Side-chain substitutions in a nanobody against a Xanthomonas helix-turn-helix regulator

The target was a helix-turn-helix transcriptional regulator from Xanthomonas, possibly just one domain of it. The modelled site covered several helices and their adjoining loops, mixing hydrophobic side chains, exposed backbone and charged residues.

Target sequence: MDIGVRLMQARRNAGFTLRELAALLGVAHSTLGHWENNRSVPNARHLLKIAELTGVDAYVLLTGKPSKLNQTDSDSLPLPVGKRMA

Starting nanobody (VHH): EVQLVESGGGLVQPGGSLTLSCAASGSISSLNVVAWYRQAPGKKRELVAGIMRSGSTRYMDSVKGRFTISRDNAKNSVYLQMNSLRAEDTAVYYCAAVLRRGDYGLRYWGQGTLVTVSS

Co-folded model of the target and the binder:
């Protein structure tokens, strides 16, 4: 499982530096760095916050596979979508 | 097309207050995750505060206790109440939101609103 790479890509796609995303999560930036480098694994609470902040479905972060819930079904996951404007 | 529009900037004396607004328009019906950033002349843009859809908030230490972020989902808007302003708070303030686009989130930026704190 390569969840650390998916976490890093989600962060970078959403335009966050490591320090910015860590600050919004309420963790040390070294902790987020360890997650992205697969040195440790975020707990479920942090994973859900990362999904919310980066606009990536938690299922996609965990599995690397597209979520059927991303296919416009209502109430699936209240995460925003956006990148590369600025 | 998604647009974020900041307003409320201006000239204020040290110790004063301002309220910034960030309104979303275009193809979205509600703000989700919103953060305020600022960029002072000659400096990198820095995070100031953020608010999640749940209402959970985060503040950078430099503004904690002086700034308050809030959201009004009915108006599709987020506000930054800035109190006890200092010269160091002088900057262009930007709101940004991360919106889902397919399997990815994309960050959208407003145009910025200038806050000048000067005696």
């Amino acid at each position: 499982m390569d969840i650390g790479v998916r976490l890093m890509q989600a962060r970078r796609n959403a335009g966050f530096t490591l320090r910015e995303l860590a600050a919004l999560l309420g963790v040390a930036h070294s902790t987020l760095g360890h997650w992205e480098n697969n040195r440790s694994v975020p707990n479920a609470r942090h994973l859900l916050k990362i999904a919310e902040l980066t606009g990536v479905d938690a299922y996609v972060l965990l599995t690397g596979k597209p979520s059927k819930l991303n296919q416009t079904d209502s109430d699936s996951l209240p995460l925003p979508v956006g990148k590369r404007m600025a | 097309e998604v647009q974020l529009v900041e307003s409320g900037g201006g000239l204020v004396q040290p110790g004063g207050s301002l309220t910034l607004s960030c309104a979303a328009s275009g193809s979205i019906s509600s703000l989700n995750v919103v953060a305020w950033y600022r960029q002072a002349p000659g400096k990198k843009r820095e995070l100031v505060a953020g608010i999640m859809r749940s209402g959970s908030t985060r503040y950078m230490d430099s503004v904690k206790g002086r700034f308050t972020i809030s959201r009004d989902n009915a108006k599709n808007s987020v506000y930054l109440q800035m109190n006890s302003l200092r010269a160091e708070d002088t900057a262009v303030y930007y709101c940004a939101a991360v919106l889902r686009r397919g399997d990815y989130g994309l960050r959208y930026w407003g145009q910025g609103t200038l806050v000048t704190v000067s005696s």

Numbering is sequential along each chain and follows no antibody scheme. All structures and binding outcomes here were predicted by computer, and none came from an assay.

At the start, the binder's CDR1 and CDR2 sat against target E52 and L53, while its framework covered target E20, A23 and L24. CDR3 reached target residues 13 to 16, T54 and N70. Every substitution below was made in the binder, on the running best.

The first mutant, R100F in CDR3, decreased predicted affinity sharply. The arginine had hydrogen-bonded to target N70, and with phenylalanine the binder could not be placed reliably. A phenyl ring cannot supply that bond, which may have contributed.

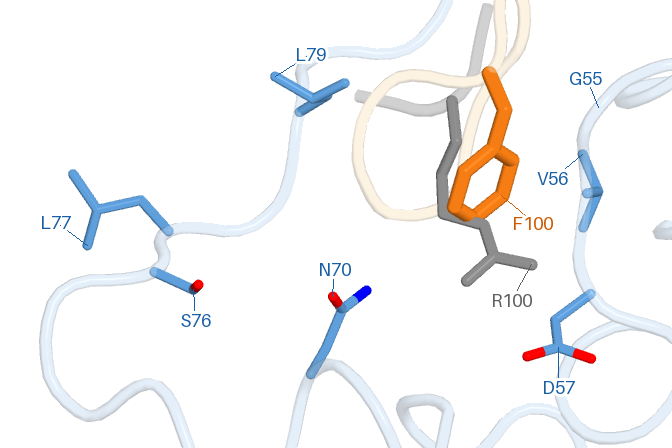
R100F near target G55, D57 and N70, with the old side chain gray, the new one orange and target residues blue. These views use one predicted model apiece and draw its polar contacts as dashes; only those that persist from model to model count as bonds in the text.

G102R, also in CDR3, left predicted affinity about level and was not kept. Glycine had grazed target N70, and arginine found no lasting partner. The pose shifted and binder R107 lost its hydrogen bond to the target A14 backbone, at no evident net cost.

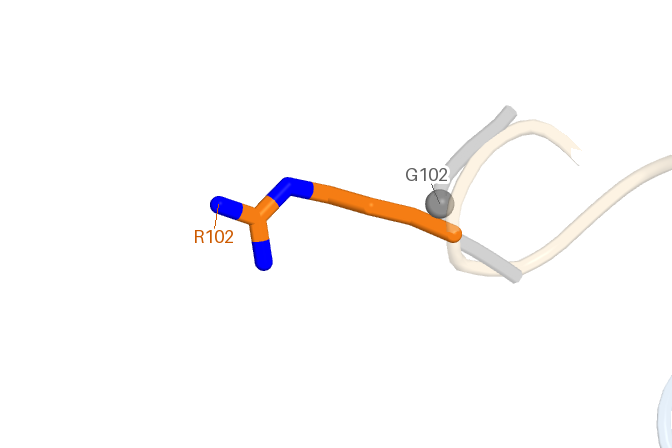
G102R, with no target residue close enough to be drawn.

R58Q in CDR2 increased predicted affinity and became the running best. Arginine had packed against target L24 and hydrogen-bonded to its backbone, but lay close to the positive charge of target K49. Glutamine kept only the packing, and the binder shifted, taking its M60 off target A23. Relief of charge repulsion probably outweighed those losses.

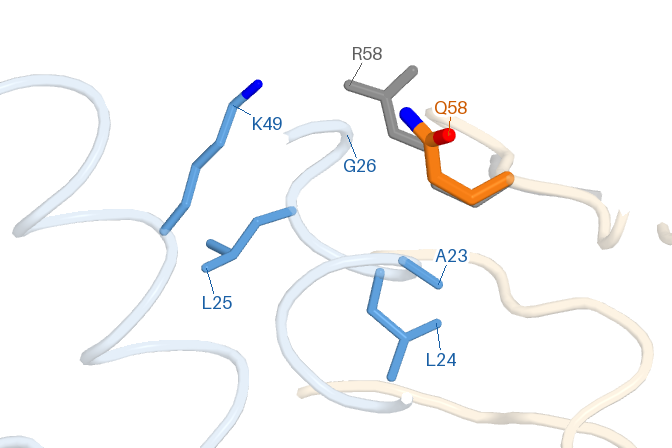
R58Q beside target A23, L24 and K49.

S54F/G105I was far inferior by the score and gave no dependable pose. S54 in CDR2 had only brushed target E52, whereas G105 in CDR3 had shared a backbone-to-backbone hydrogen bond with target T54. A branched side chain might obstruct that close approach, although neither substitution was tried alone.

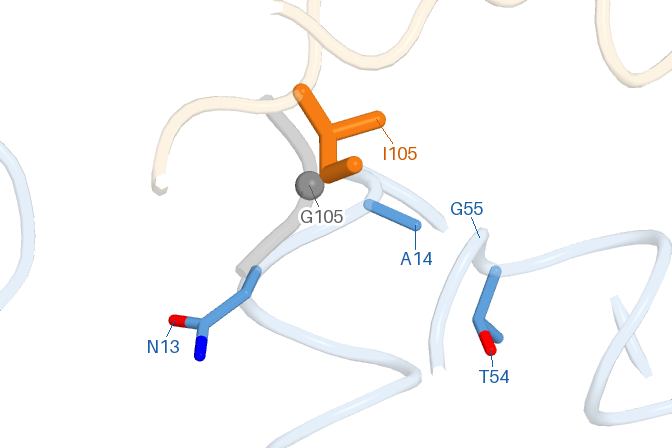
G105I near target A14, T54 and G55.

With S54G/V98Y, predicted affinity decreased steeply. V98 in CDR3 had rested against target F16 and T54, and the mutant had no convincing placement. Tyrosine may have been too large for that spot, but added flexibility from glycine in CDR2 could also have mattered.

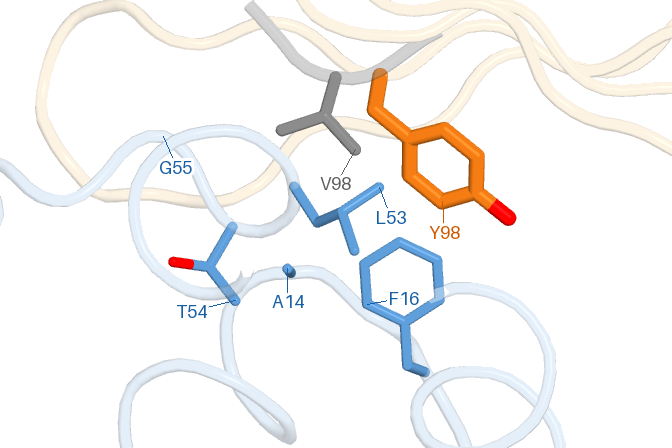
V98Y among target A14, F16, L53 and T54.

R107N in CDR3 was inferior by the score. Arginine had lain against target G15 and F16, hydrogen-bonded to the backbone of A14 and G15, and formed a salt bridge with E20. The shorter, neutral asparagine merely packed against target A14. New hydrogen bonds from binder S54 to target E52 apparently did not compensate.

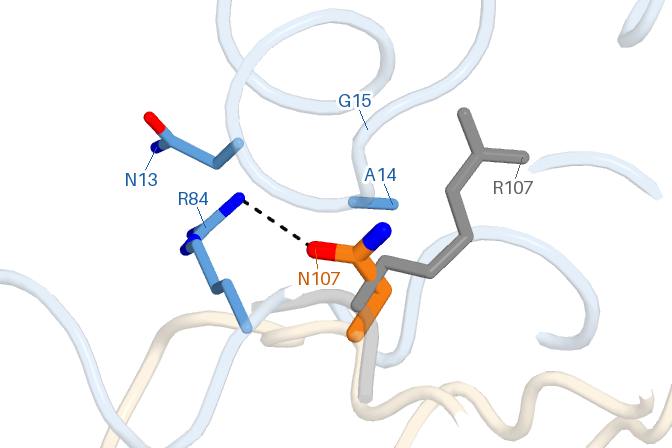
R107N near target N13, A14 and G15, with the old binder laid onto the new pose.

R100K/G102T brought a large decrease in predicted affinity. In the running best, R100 formed a salt bridge with target D57, whereas lysine hardly reached target G55. Threonine packed against target N70, and in the shifted pose binder R101 gained a backbone hydrogen bond with target G55. Keeping the positive charge did not preserve the salt bridge here, though either substitution could have caused the decline.

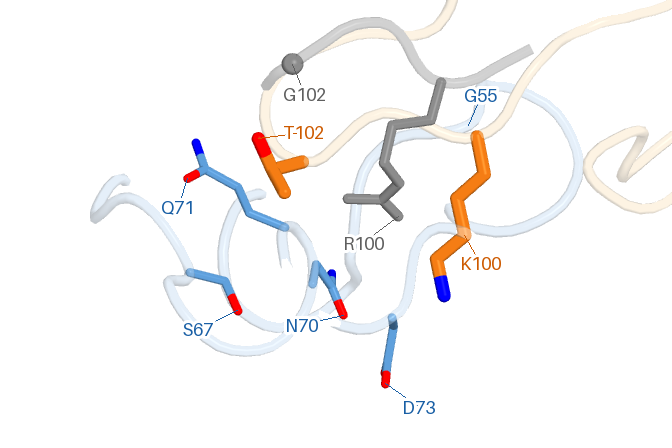
R100K/G102T near target G55 and N70, with the old binder laid onto the new pose.

D103N in CDR3 was about equal by the score, so the running best stood. Aspartate had touched target V60 and P66 and hydrogen-bonded to the S67 backbone. Asparagine bonded to target N70 instead, and binder M60 returned to target A23, in what looked like an even trade.

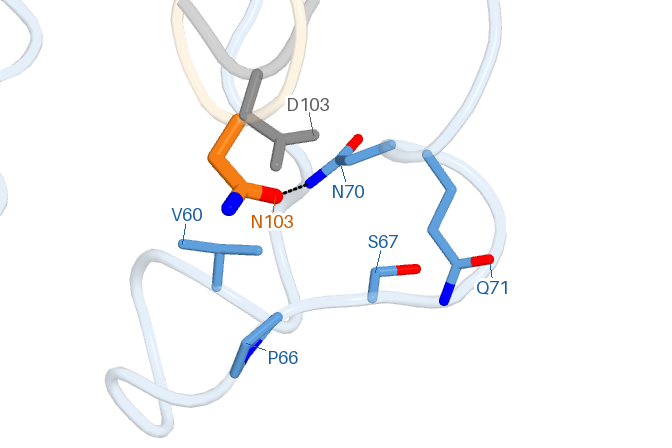
D103N beside target V60, P66, S67 and N70.

Predicted affinity decreased greatly with R107F, and no reliable pose emerged. Phenylalanine offered surface for packing but could reproduce neither arginine's hydrogen bonds to the target backbone nor its salt bridge with target E20.

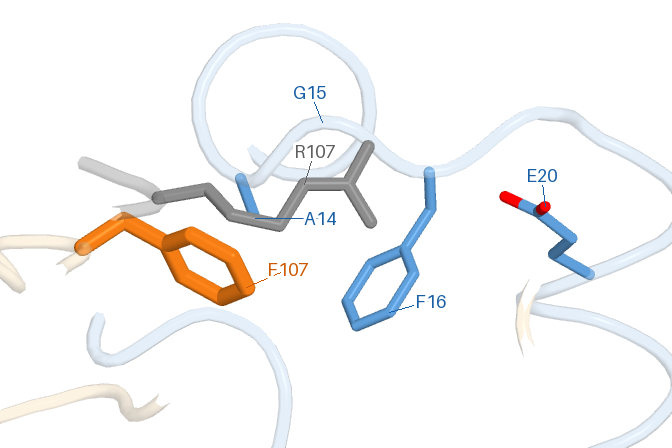
R107F near target A14, G15, F16 and E20.

R107G was far inferior by the score, again without a credible pose. Glycine removed the side chain that had reached target G15, F16 and E20. This suggested that the trouble with phenylalanine went beyond bulk.

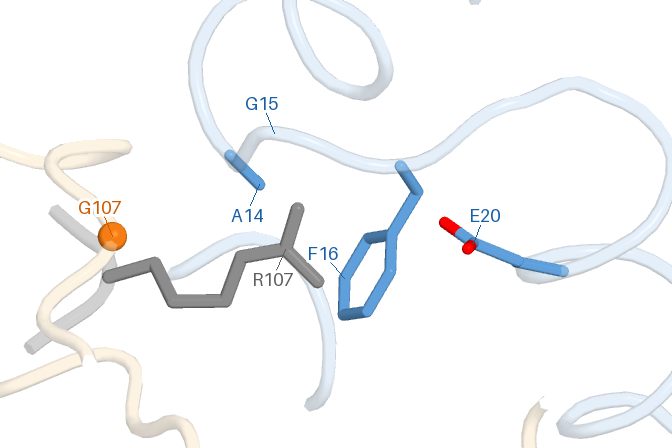
R107G near target A14, G15, F16 and E20.

R100M/G105L decreased predicted affinity heavily and left the binder's position uncertain. Methionine lacked the charge to pair with target D57, and leucine added bulk where the glycine backbone had met target T54. Either or both could have been responsible.

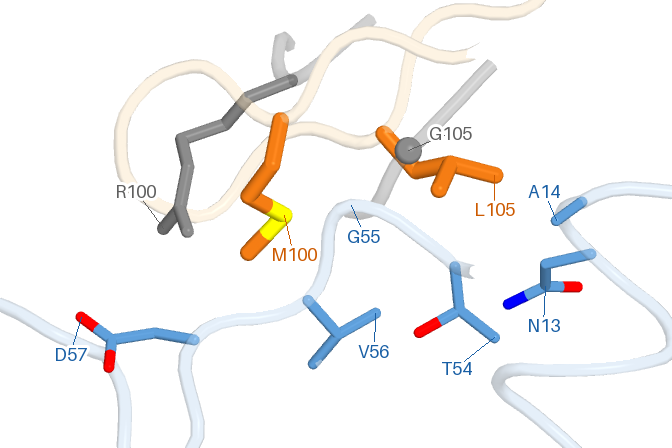
R100M/G105L near target T54, G55 and D57, with the mutant laid onto the earlier pose.

Y104Q/R107K was superior by the score, and both substitutions joined R58Q in the running best. In CDR3, tyrosine had only skimmed target G55 and V56, and glutamine did likewise while also grazing N13. Lysine lay along target A14, G15 and F16 and kept the hydrogen bond to the G15 backbone, but gave up the A14 bond and the E20 salt bridge.

Elsewhere, binder Y37 gained a hydrogen bond to target E20, binder M60 met target A23, and binder R100 packed against target D75. The gain could not be assigned to either substitution alone. Still, the series at position 107 suggested that a long, positive hydrogen-bond donor mattered more than the salt bridge itself.

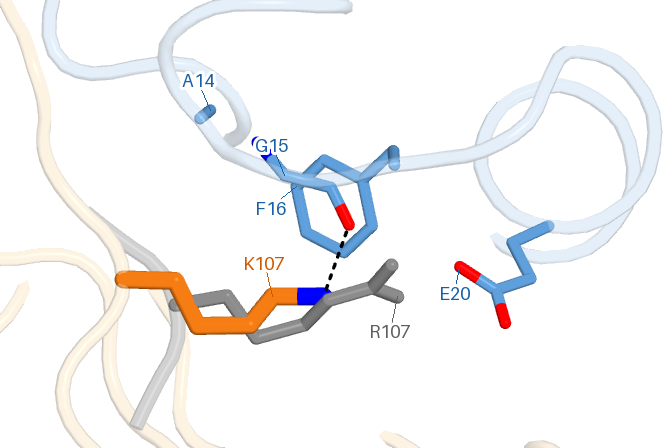
R107K near target A14, G15, F16 and E20.

For M52N/D103Y, the decrease in predicted affinity was large. M52 in CDR2 had spanned target K49, E52 and L53, while asparagine contacted only E52, adding a hydrogen bond. Tyrosine turned the aspartate's glancing contacts into packing with target P66 and N70. Binder E1 also reached target P80, and binder Q104 bonded to target N13. Losing methionine's nonpolar coverage may have outweighed these additions, though tyrosine could have shared the blame.

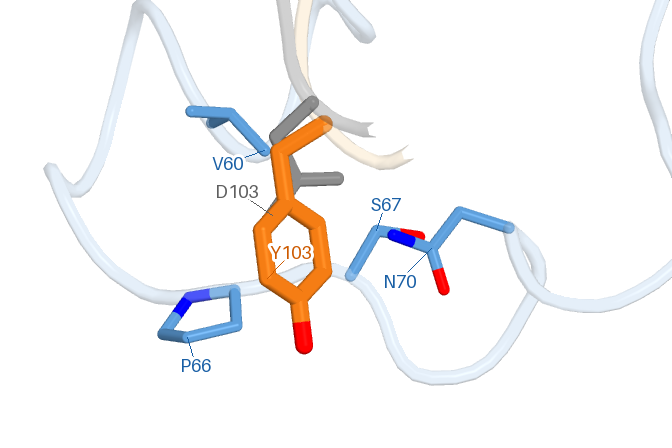
D103Y beside target V60, P66, S67 and N70.

V33L in CDR1 decreased predicted affinity. Valine had contacted target L53, and leucine reached F16 and L24 as well. The pose moved, bringing binder L106 against target F16 and into a backbone hydrogen bond with A14. However, binder M52 lost target K49, and binder V98 lost target A14 and F16. The larger side chain seemed to gain its contacts at its neighbours' expense.

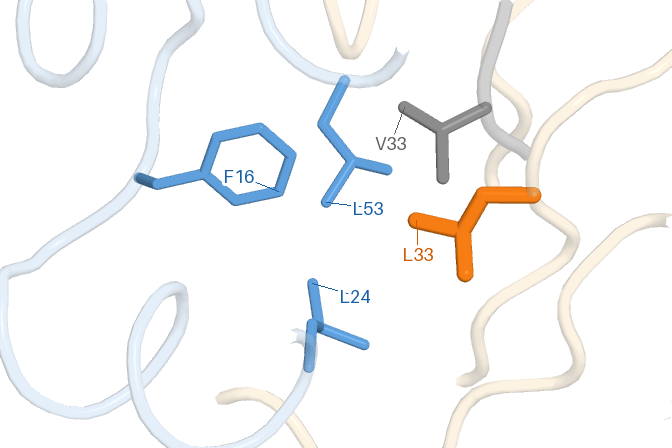
V33L among target F16, L24 and L53.

Q58V was far inferior by the score. Valine packed against target L24 as glutamine had, so the local contact did not explain the result. The binder did shift, however, separating its R100 from target D75 and breaking the backbone bond between its G105 and target T54.

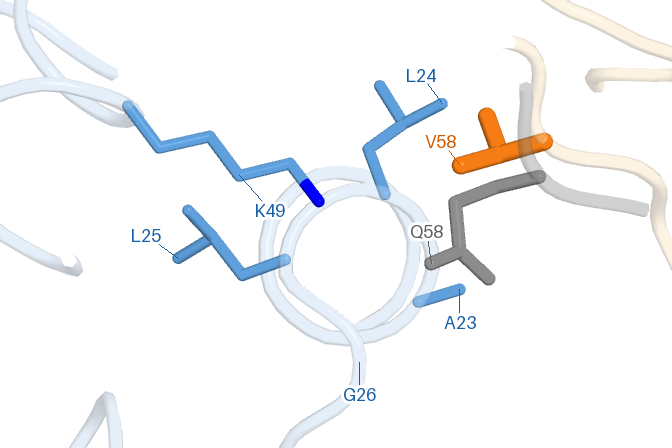
Q58V beside target A23, L24 and K49.

N32R in CDR1 produced a steep decrease in predicted affinity. Asparagine had lightly touched target E52, G55 and D75, and arginine pressed more closely against E52 and G55. In the altered pose, binder Y37 lost its hydrogen bond to target E20, and binder M60 and V98 left target A23 and A14, respectively. The longer side chain may have levered the binder out of position.

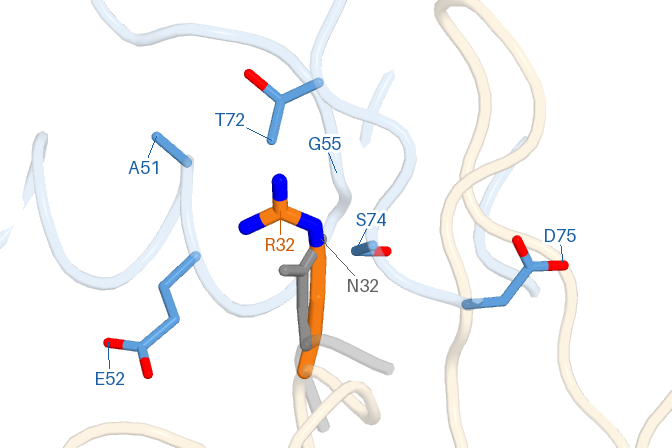
N32R near target E52, G55 and D75.

By the score, Q58I/K107Y was far inferior, and it yielded no trustworthy pose. Isoleucine put a branched, nonpolar residue at the position facing target L24, while tyrosine removed the amine that had bonded to the target G15 backbone. Both resembled earlier costly substitutions, Q58V and R107F, but their effects could not be separated.

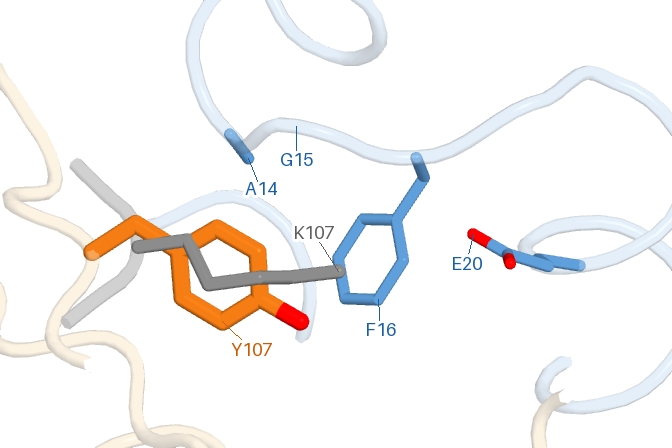
K107Y near target A14, G15 and F16, with the mutant laid onto the earlier pose.

M52R decreased predicted affinity sharply, and the complex could not be modelled with confidence. Methionine had lain across target K49, E52 and L53. Although E52 offered an opposite charge, arginine probably suited neither the nearby lysine nor the hydrophobic leucine.

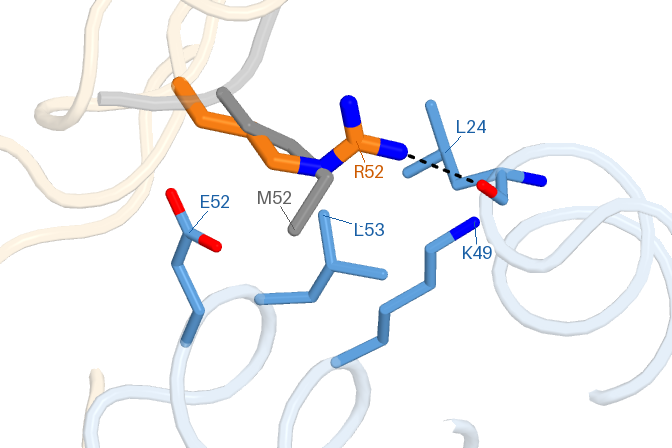
M52R among target L24, K49, E52 and L53.

N32Y/M52H came out far inferior by the score, with no well-defined pose. Tyrosine added bulk near target E52 and G55, and histidine replaced the flexible methionine over target L53 with a polar ring. Either could have spoiled the fit.

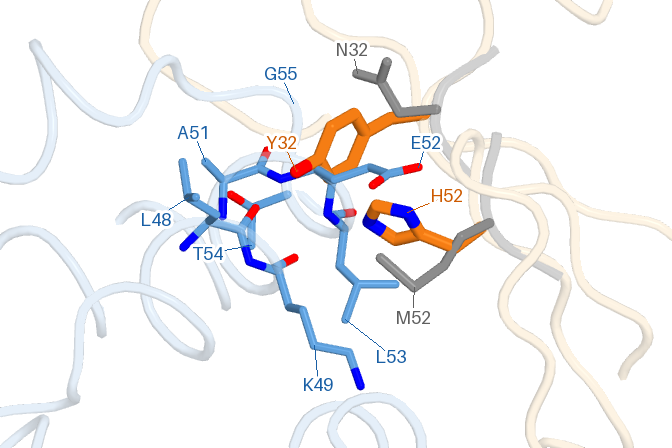
N32Y/M52H near target K49, E52, L53 and G55, with the mutant laid onto the earlier pose.

The best design overall was R58Q/Y104Q/R107K. It was far superior to the start by the score, and its interface was predicted with moderate confidence.

Final sequence: EVQLVESGGGLVQPGGSLTLSCAASGSISSLNVVAWYRQAPGKKRELVAGIMRSGSTQYMDSVKGRFTISRDNAKNSVYLQMNSLRAEDTAVYYCAAVLRRGDQGLKYWGQGTLVTVSS

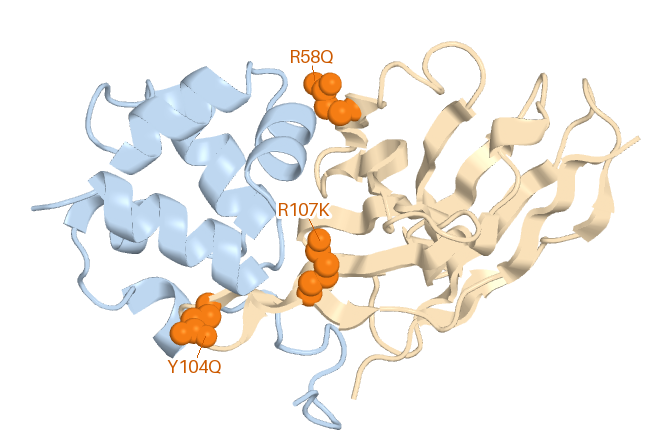
The final complex, with the target pale blue, the binder pale orange and the side chains that differ from the start as orange spheres.

For this target, the predictions favored a core of modestly sized nonpolar side chains: binder V33 and M52 on target L53, and binder V98 on target A14, F16 and T54. Framework Y37, L47 and M60 covered target E20, A23 and L24, and binder R53 engaged target E52 and D75, though none of these was varied. Around the core, the predictions favored glutamine at binder position 58 over arginine or valine, and lysine or arginine at 107 to reach the target G15 backbone. They also favored keeping binder R100 and G105, although the glycine was only replaced alongside other substitutions. Binder positions 102 to 104 each tolerated a polar replacement.

The predictions argued against extra bulk at binder positions 32 and 33, and possibly 98 and 105, against positive charge near target K49, and against short or aromatic residues at binder position 107. Added contacts did not increase predicted affinity when they came with a shift that pulled the core off the target.